# Design review: a nanobody against a DUF6922 protein

The starting design was a 119-residue nanobody set against the helices and N-terminal loop of a DUF6922 domain-containing protein from the Chryseobacterium group.

Target sequence: MQKSSKLHPDFSKIPRFLFWDTDFDGIDWEKKYVAVIKRVFERGSDEAKSEIEQFYGKELVTMVLNSKSTKPMHLHINK

Starting nanobody: QVQLQESGGGLVQSGGSLRLSCAASRNDVRIRIAGWYRQAPGNQRELVASISSEGTPLYVDSVKGRFTISRDIAENTVYLQMNSLNPEDTAVYYCKGRLLLGDSAEDYWGKGTQVTVSS

Predicted structure:
């Protein structure tokens, strides 16, 4: 149980404020990764960006940020 | 000892198709977010397609319309259907997946499968 889990990023590095408009504890970090990545890279600190790259991998993050499916995204994840 | 195992590679003529499969070596682990990567000789390994735990795909531009990533939840398998192949697609293809074991998850790589497209 002491092992680091890859089910969610390190919450000490991802301020809950970035997601205060949704139920933070209900975020499915792997279903909603496009929205999570874009929110963090739009509004997050360098520390948060680095944690997101560690969590998802640089290549996936780059692919998401270069993606053209950028309509008003699913920022209201639990609406 | 959990491993991802790729299959379906081989030699195919230009314009042809191949279907790659990626499965976990144990049936008590679940594949979550996953992706297909490829590495051609002299190049860095690159991500070409990813799929979310719910089945939502994402592709790089160079394979859009030709490749389809998909998954079968019941078979715990991730696929890459590759159509309209050309020699530039020649590479070793690797599956990377986040595998859920109990209440934790870890990233694993397959050993790779060779895809060779002849002109």
């Amino acid at each position: 149980m002491q092992k680091s889990s890859k089910l969610h990023p390190d919450f000490s590095k991802i301020p809950r404020f970035l997601f205060w408009d949704t139920d933070f504890d209900g975020i499915d970090w792997e279903k909603k990764y496009v929205a999570v990545i874009k929110r963090v890279f739009e509004r997050g600190s360098d520390e948060a960006k680095s944690e997101i790259e560690q969590f998802y991998g640089k290549e996936l993050v780059t692919m998401v940020l270069n993606s053209k499916s950028t309509k008003p995204m699913h920022l209201h994840i639990n609406k | 000892q959990v491993q991802l195992q790729e299959s379906g590679g081989g030699l195919v003529q230009s314009g042809g198709s191949l279907r790659l499969s990626c499965a976990a070596s144990r049936n008590d682990v679940r594949i979550r977010i996953a992706g297909w990567y490829r590495q051609a000789p002299g190049n860095q390994r690159e991500l070409v397609a990813s799929i979310s735990s719910e089945g939502t795909p994402l592709y790089v531009d160079s394979v859009k319309g030709r490749f389809t990533i998909s998954r079968d939840i019941a078979e715990n398998t991730v696929y890459l259907q590759m159509n309209s192949l050309n020699p530039e697609d020649t590479a070793v293809y690797y599956c990377k997946g986040r595998l859920l074991l109990g209440d934790s998850a870890e990233d694993y790589w397959g050993k790779g499968t060779q895809v060779t497209v002849s002109s």

Numbering runs sequentially along each chain, without an antibody scheme. All structures and outcomes here came from computation, with none measured by experiment.

The nanobody's CDR1 and CDR2 gathered around target Glu30, Lys31 and Tyr33. Framework residues Tyr37, Leu47 and Val60, with CDR2's Leu58, covered the target helix bearing Glu59, Leu60, Met63 and Val64. CDR3 reached target Lys6, Leu7 and Phe55. Each trial mutated the template, meaning the best design up to that point.

## Trial 1: Position 33

CDR1 isoleucine 33, which rested on target Glu30 and Tyr33, was changed to leucine. Judged against the template, the mutation made no difference to predicted binding, and it was set aside. Leucine kept Tyr33 and reached target Tyr56 and Leu60, but left Glu30, while nanobody Ala105 lost its backbone hydrogen bond to target Lys6. Gains and losses may have cancelled.

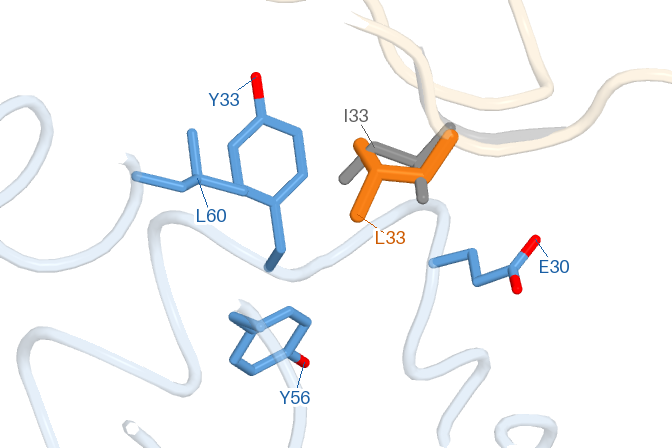
Isoleucine 33 to leucine beside target Glu30, Tyr33, Tyr56 and Leu60, with the old side chain gray, the new orange and the target blue. Only one of the repeated predictions is pictured each time, with dashes for its possible hydrogen bonds; the discussion ignores those that don't recur across predictions.

## Trial 2: Position 32

CDR1 arginine 32, salt-bridged to target Asp28 and Glu30, was changed to leucine. By the model's reckoning, the variant bound as well as the template, which was retained. Leucine still lay against Glu30, and nanobody Ile33 gained a backbone hydrogen bond to it. The salt bridges seemed dispensable, as exposed ones often are.

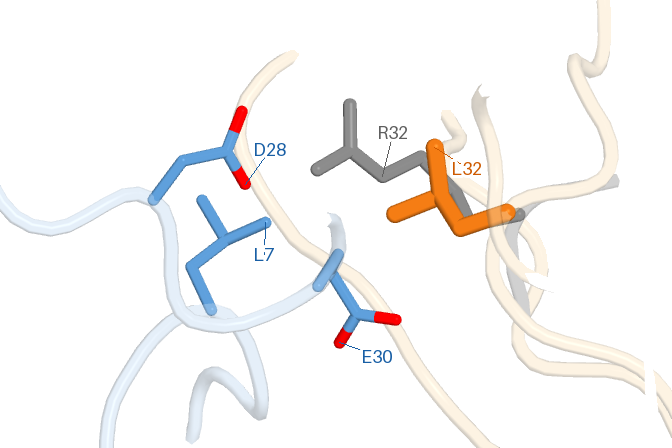
Arginine 32 to leucine near target Asp28 and Glu30.

## Trial 3: Positions 50, 54, 98 and 106

The mutations were serine 50 to isoleucine and glutamate 54 to aspartate in CDR2, with arginine 98 to phenylalanine and glutamate 106 to serine in CDR3. Ser50 had hydrogen-bonded to target Tyr33, Glu54 had touched Lys31, Arg98 had bonded to Phe55's backbone, and Glu106 had grazed Lys3 and Ser4.

Predicted affinity stood below the template's. No reliable pose emerged, and no single mutation could be blamed, though those at 50 and 98 removed hydrogen-bonding side chains.

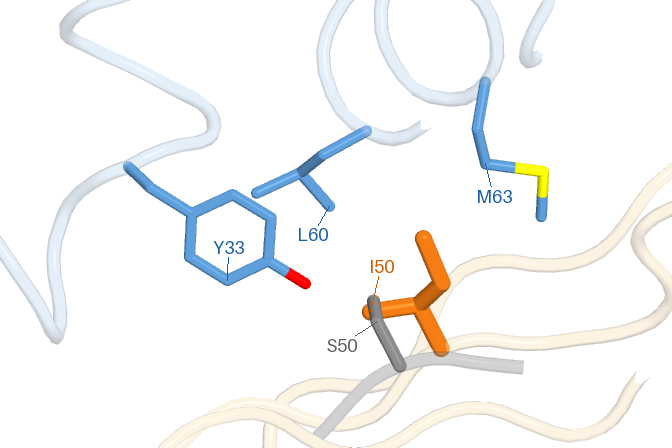
Serine 50 to isoleucine near target Tyr33, Leu60 and Met63.

## Trial 4: Position 53

CDR2 serine 53, which only brushed target Glu30 and Lys31, was changed to tyrosine. This diminished predicted binding and left the placement uncertain. The ring may have been too bulky for this edge of the interface.

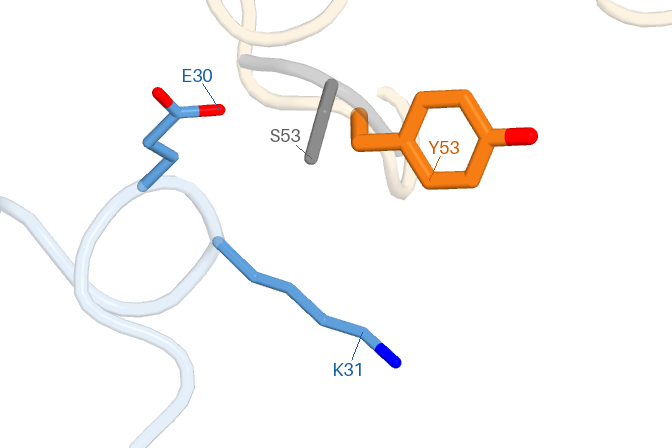
Serine 53 to tyrosine near target Glu30 and Lys31.

## Trial 5: Position 50

Serine 50, the hydrogen-bond partner of target Tyr33, was changed to leucine. The model rated the variant a weaker binder and could not place it with confidence. Like isoleucine, leucine cannot form that bond, which suggested a need for polarity here.

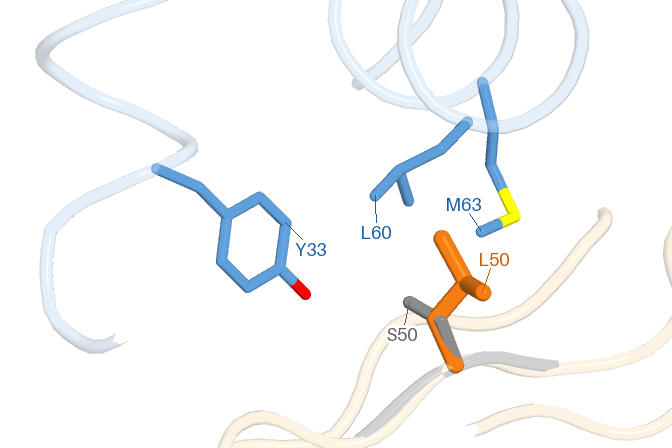
Serine 50 to leucine, overlaid on the template's pose, near target Tyr33, Leu60 and Met63.

## Trial 6: Position 98

Arginine 98 was changed to asparagine. It had bonded to target Phe55's backbone and lain against Lys6 despite their like charges. Computed affinity fell below the template's, with no dependable pose. Arginine's reach and hydrogen bonding probably outweighed any repulsion.

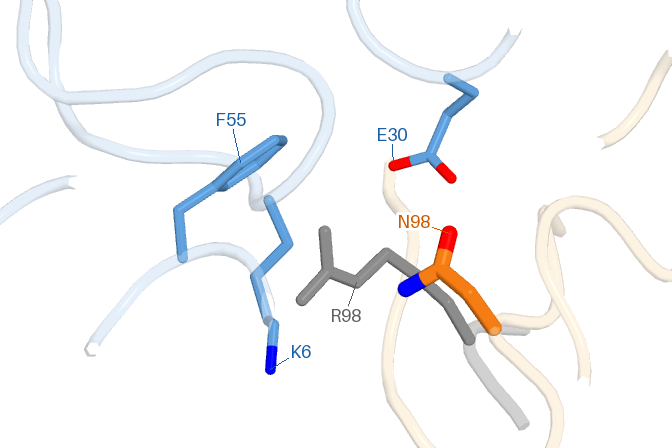
Arginine 98 to asparagine near target Lys6, Glu30 and Phe55.

## Trial 7: Positions 33, 54, 57 and 106

This trial combined isoleucine 33 to leucine, glutamate 54 to aspartate, proline 57 to alanine and glutamate 106 to aspartate. Ile33 had touched target Glu30 and Tyr33, and Glu54 had touched Lys31. Pro57, in CDR2, had no steady partner, and Glu106 had skimmed the N-terminus.

Together they improved predicted binding, and the variant became the template. Leu33 reached target Tyr56 and Leu60 while keeping Tyr33 and Glu30, and its backbone bonded to Glu30. Asp54 stayed on Lys31, while Ala57 and Asp106 made only glancing contact. Nanobody Thr56 gained a backbone hydrogen bond to target Tyr33, and Leu58 met Val34. CDR2 may have settled closer, but Leu33 alone had been neutral, and no mutation could take sole credit.

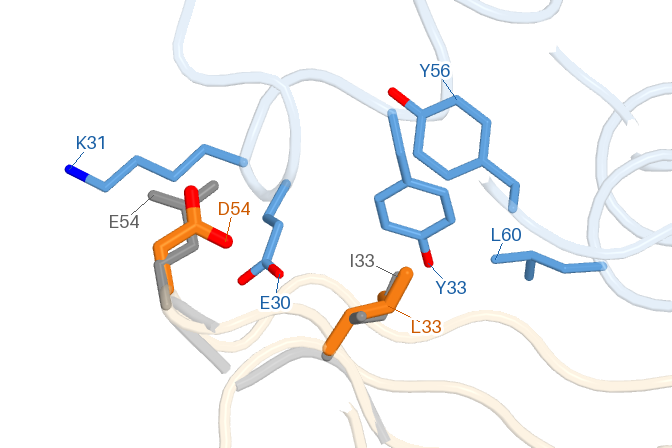
Isoleucine 33 to leucine and glutamate 54 to aspartate among target Glu30, Lys31, Tyr33, Tyr56 and Leu60.

## Trial 8: Position 104

CDR3 serine 104, in marginal contact with target Ser5 and Leu7, was changed to threonine. The variant was modelled to bind as well as the template and was not kept. Threonine leaned on Ser5, apparently too small a gain to matter.

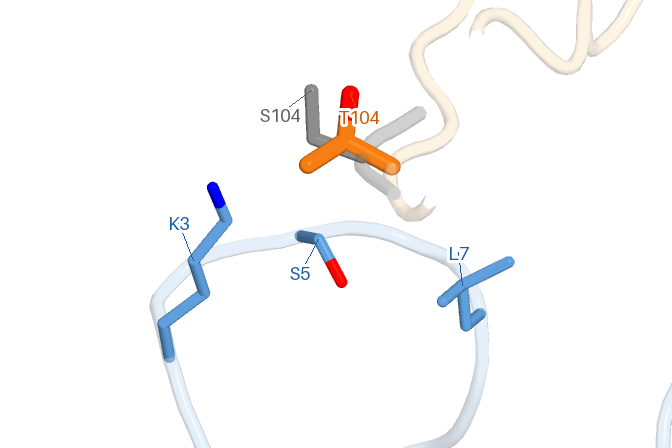
Serine 104 to threonine near target Lys3, Ser5 and Leu7.

## Trial 9: Positions 56, 98, 105 and 107

The mutations were threonine 56 to valine, arginine 98 to glutamate, alanine 105 to histidine and aspartate 107 to threonine. Thr56 had engaged target Tyr33, and Arg98 had engaged Lys6 and Phe55. In CDR3, Ala105 had sat against Lys6 and Leu7, bonding to Lys6 backbone to backbone, and Asp107 had salt-bridged Lys6.

Expected affinity stood below the template's, and the pose was unresolved. Losing Arg98 might have been enough, given trial 6, but the effects could not be separated.

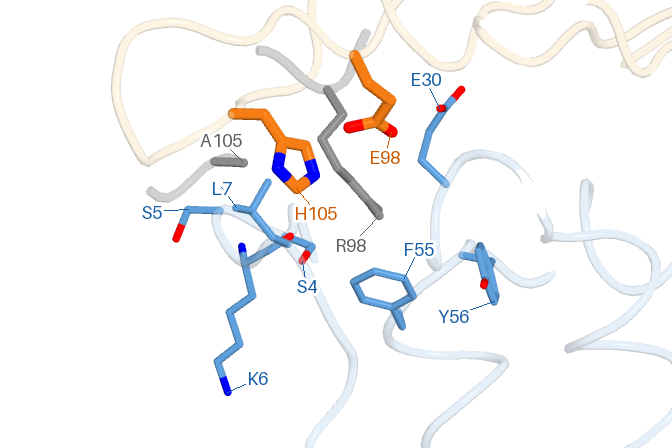
Alanine 105 to histidine and arginine 98 to glutamate near target Lys6, Leu7 and Phe55.

## Trial 10: Position 32

Arginine 32, now salt-bridged to target Glu30, was changed to tyrosine. Predicted binding was essentially unchanged, and arginine stayed. Like leucine, tyrosine kept contact with Glu30, again suggesting that charge was optional here.

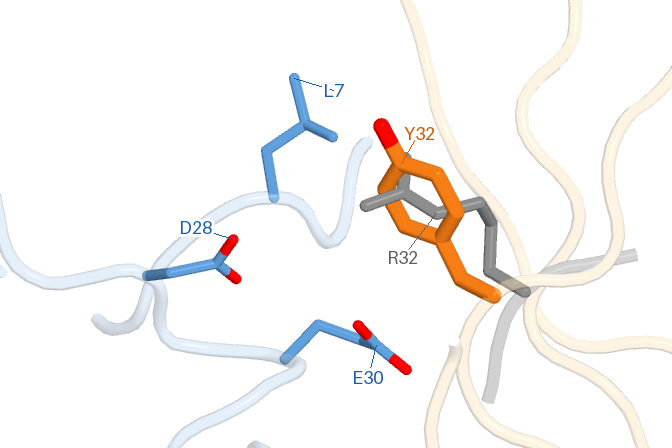
Arginine 32 to tyrosine near target Asp28 and Glu30.

## Trial 11: Position 101

CDR3 leucine 101, which had no steady target partner, was changed to arginine. By the model's reckoning, this made a stronger binder, and it became the template. Arginine found no steady partner either, so contacts did not explain the gain.

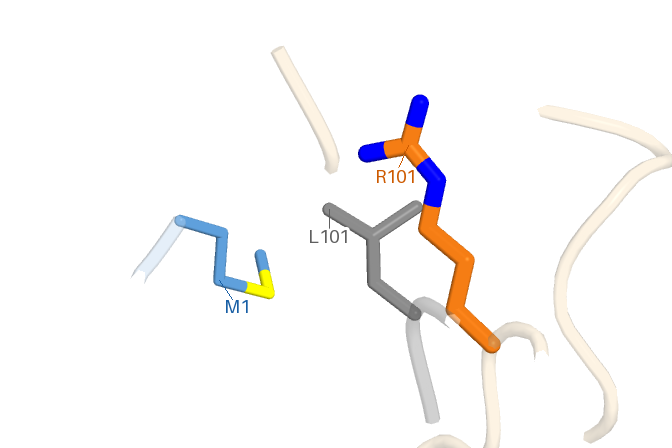
Leucine 101 to arginine, with target Met1.

## Trial 12: Position 105

Alanine 105, tucked against target Lys6 and Leu7, was changed to valine. Predicted affinity dropped far below the template's, and no trustworthy pose remained. A branched side chain probably crowded this close approach to the target's loop.

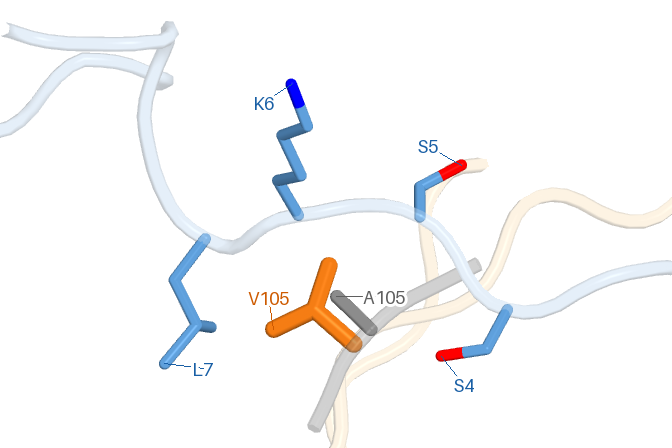
Alanine 105 to valine beside target Ser4, Ser5, Lys6 and Leu7.

## Trial 13: Position 59

CDR2 tyrosine 59, which grazed target Met63, was changed to methionine. Computed binding improved greatly, making this the template. Methionine also only grazed Met63, but nanobody Ser50 now pressed against target Tyr33, and Leu58 reached Ser67. The benefit was probably indirect, through the seating of CDR2.

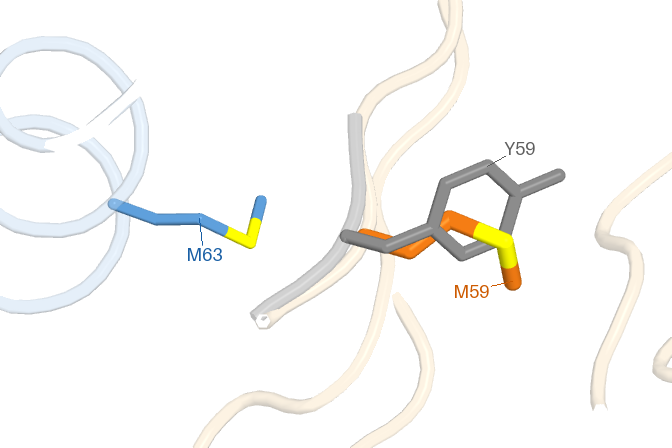
Tyrosine 59 to methionine near target Met63.

## Trial 14: Positions 54, 59, 103 and 105

The mutations were aspartate 54 to glutamate, methionine 59 to tyrosine, aspartate 103 to asparagine and alanine 105 to serine. Asp54 had touched target Lys31, and Ala105 had touched Lys6 and Leu7. Met59 and CDR3's Asp103 had brushed Met63 and Leu7, respectively.

The model judged the variant a much weaker binder. Glu54 gained a salt bridge to target Lys32, and Ser105 bonded to Lys6's backbone. However, nanobody Ser50 and Thr56 lost their packing against Tyr33, and Ser53 lost its backbone bond to Glu30. Given trial 13, restoring Tyr59 probably contributed.

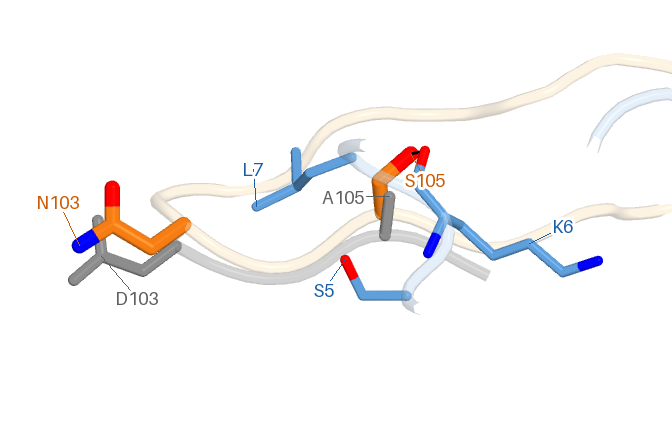
Alanine 105 to serine and aspartate 103 to asparagine near target Ser5, Lys6 and Leu7.

## Trial 15: Positions 50, 52, 53 and 107

This trial combined serine 50 to histidine, serine 52 to glutamate, serine 53 to aspartate and aspartate 107 to glutamate. Ser50 and Ser52 had lain against target Tyr33, Ser53 had hydrogen-bonded to Glu30, and Asp107 had touched Lys6.

Predicted affinity stood far below the template's. His50 kept the bond to Tyr33, and Glu52 bonded to the backbone of Tyr33 and Val34. Yet Asp53 lost the Glu30 bonds, Glu107 left Lys6, and Leu33 lost its hold on target Leu60 and its bond to Glu30. The larger side chains may have shifted the interface, though none was tested alone.

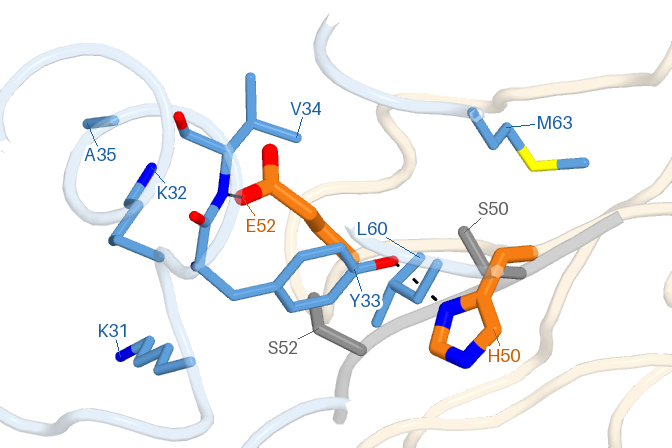
Serine 52 to glutamate and serine 50 to histidine around target Tyr33, Val34 and Leu60.

## Trial 16: Position 100

CDR3 leucine 100, by now only skimming target Leu7, was changed to phenylalanine. Modelled binding matched the template's, so leucine stayed. The ring rested on Leu7, but nanobody Arg32 drew near the like-charged target Lys31, possibly offsetting any gain.

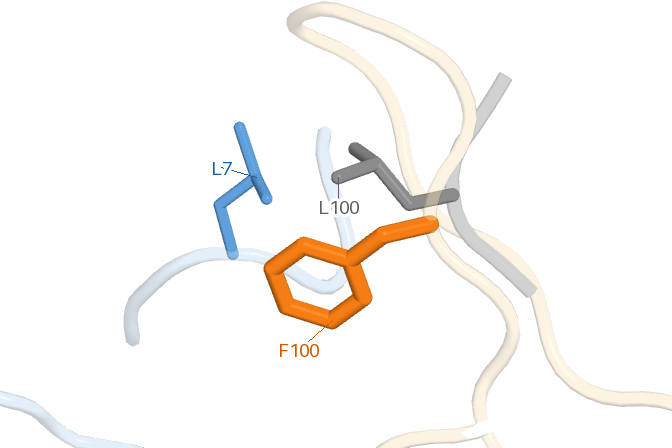
Leucine 100 to phenylalanine beside target Leu7.

## Trial 17: Position 107

Aspartate 107, which lay against target Lys6, was changed to glycine. The model rated the variant a far weaker binder. Glycine made no steady contact, nanobody Arg98 left Lys6 and salt-bridged target Glu30, and Ser53 lost its bonds to Glu30. Asp107 may have held both Lys6 and Arg98 in position.

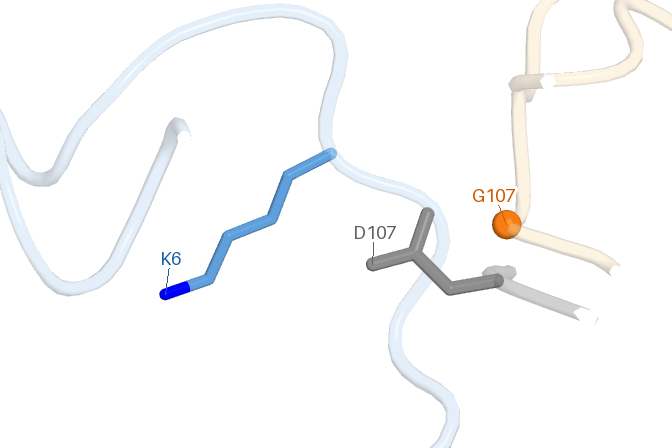
Aspartate 107 to glycine near target Lys6.

## The final design

The best design came from trial 13 and carried Leu33, Asp54, Ala57, Met59, Arg101 and Asp106. It was predicted to bind far better than the start, with a confidently modelled interface.

Final nanobody: QVQLQESGGGLVQSGGSLRLSCAASRNDVRIRLAGWYRQAPGNQRELVASISSDGTALMVDSVKGRFTISRDIAENTVYLQMNSLNPEDTAVYYCKGRLLRGDSADDYWGKGTQVTVSS

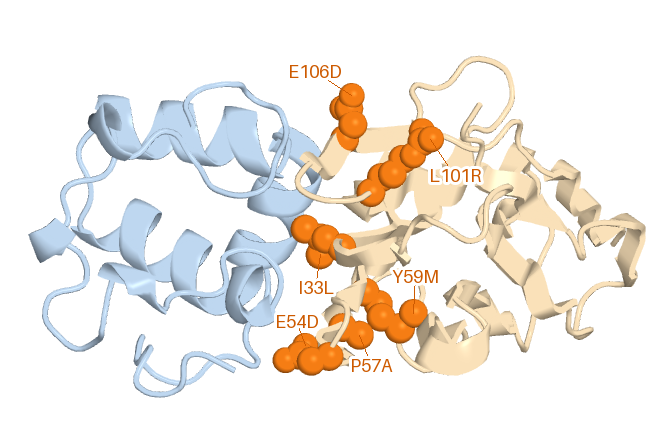
The final complex, with the target pale blue, the nanobody pale orange and the mutated side chains as orange spheres.

## What this target wants

The predictions favored a snug fit around target Tyr33 and Glu30, made by nanobody Leu33 and the small polar Ser50, Ser52, Ser53 and Thr56. Leu47, Leu58 and Val60 gave hydrophobic cover to the helix bearing target Met63, though they were never varied. Around target Lys6 and Phe55, the models preferred a long hydrogen-bond donor in Arg98, a small residue in Ala105 and an acidic one in Asp107. Met59 and Arg101 helped with little or no direct contact, while positions 32, 100 and 104 tolerated the substitutions tried.

The predictions argued against aliphatic residues at 50, a bulky ring at 53, branching at 105, and replacing Arg98 or Asp107. New salt bridges and hydrogen bonds did not rescue variants that loosened the existing fit.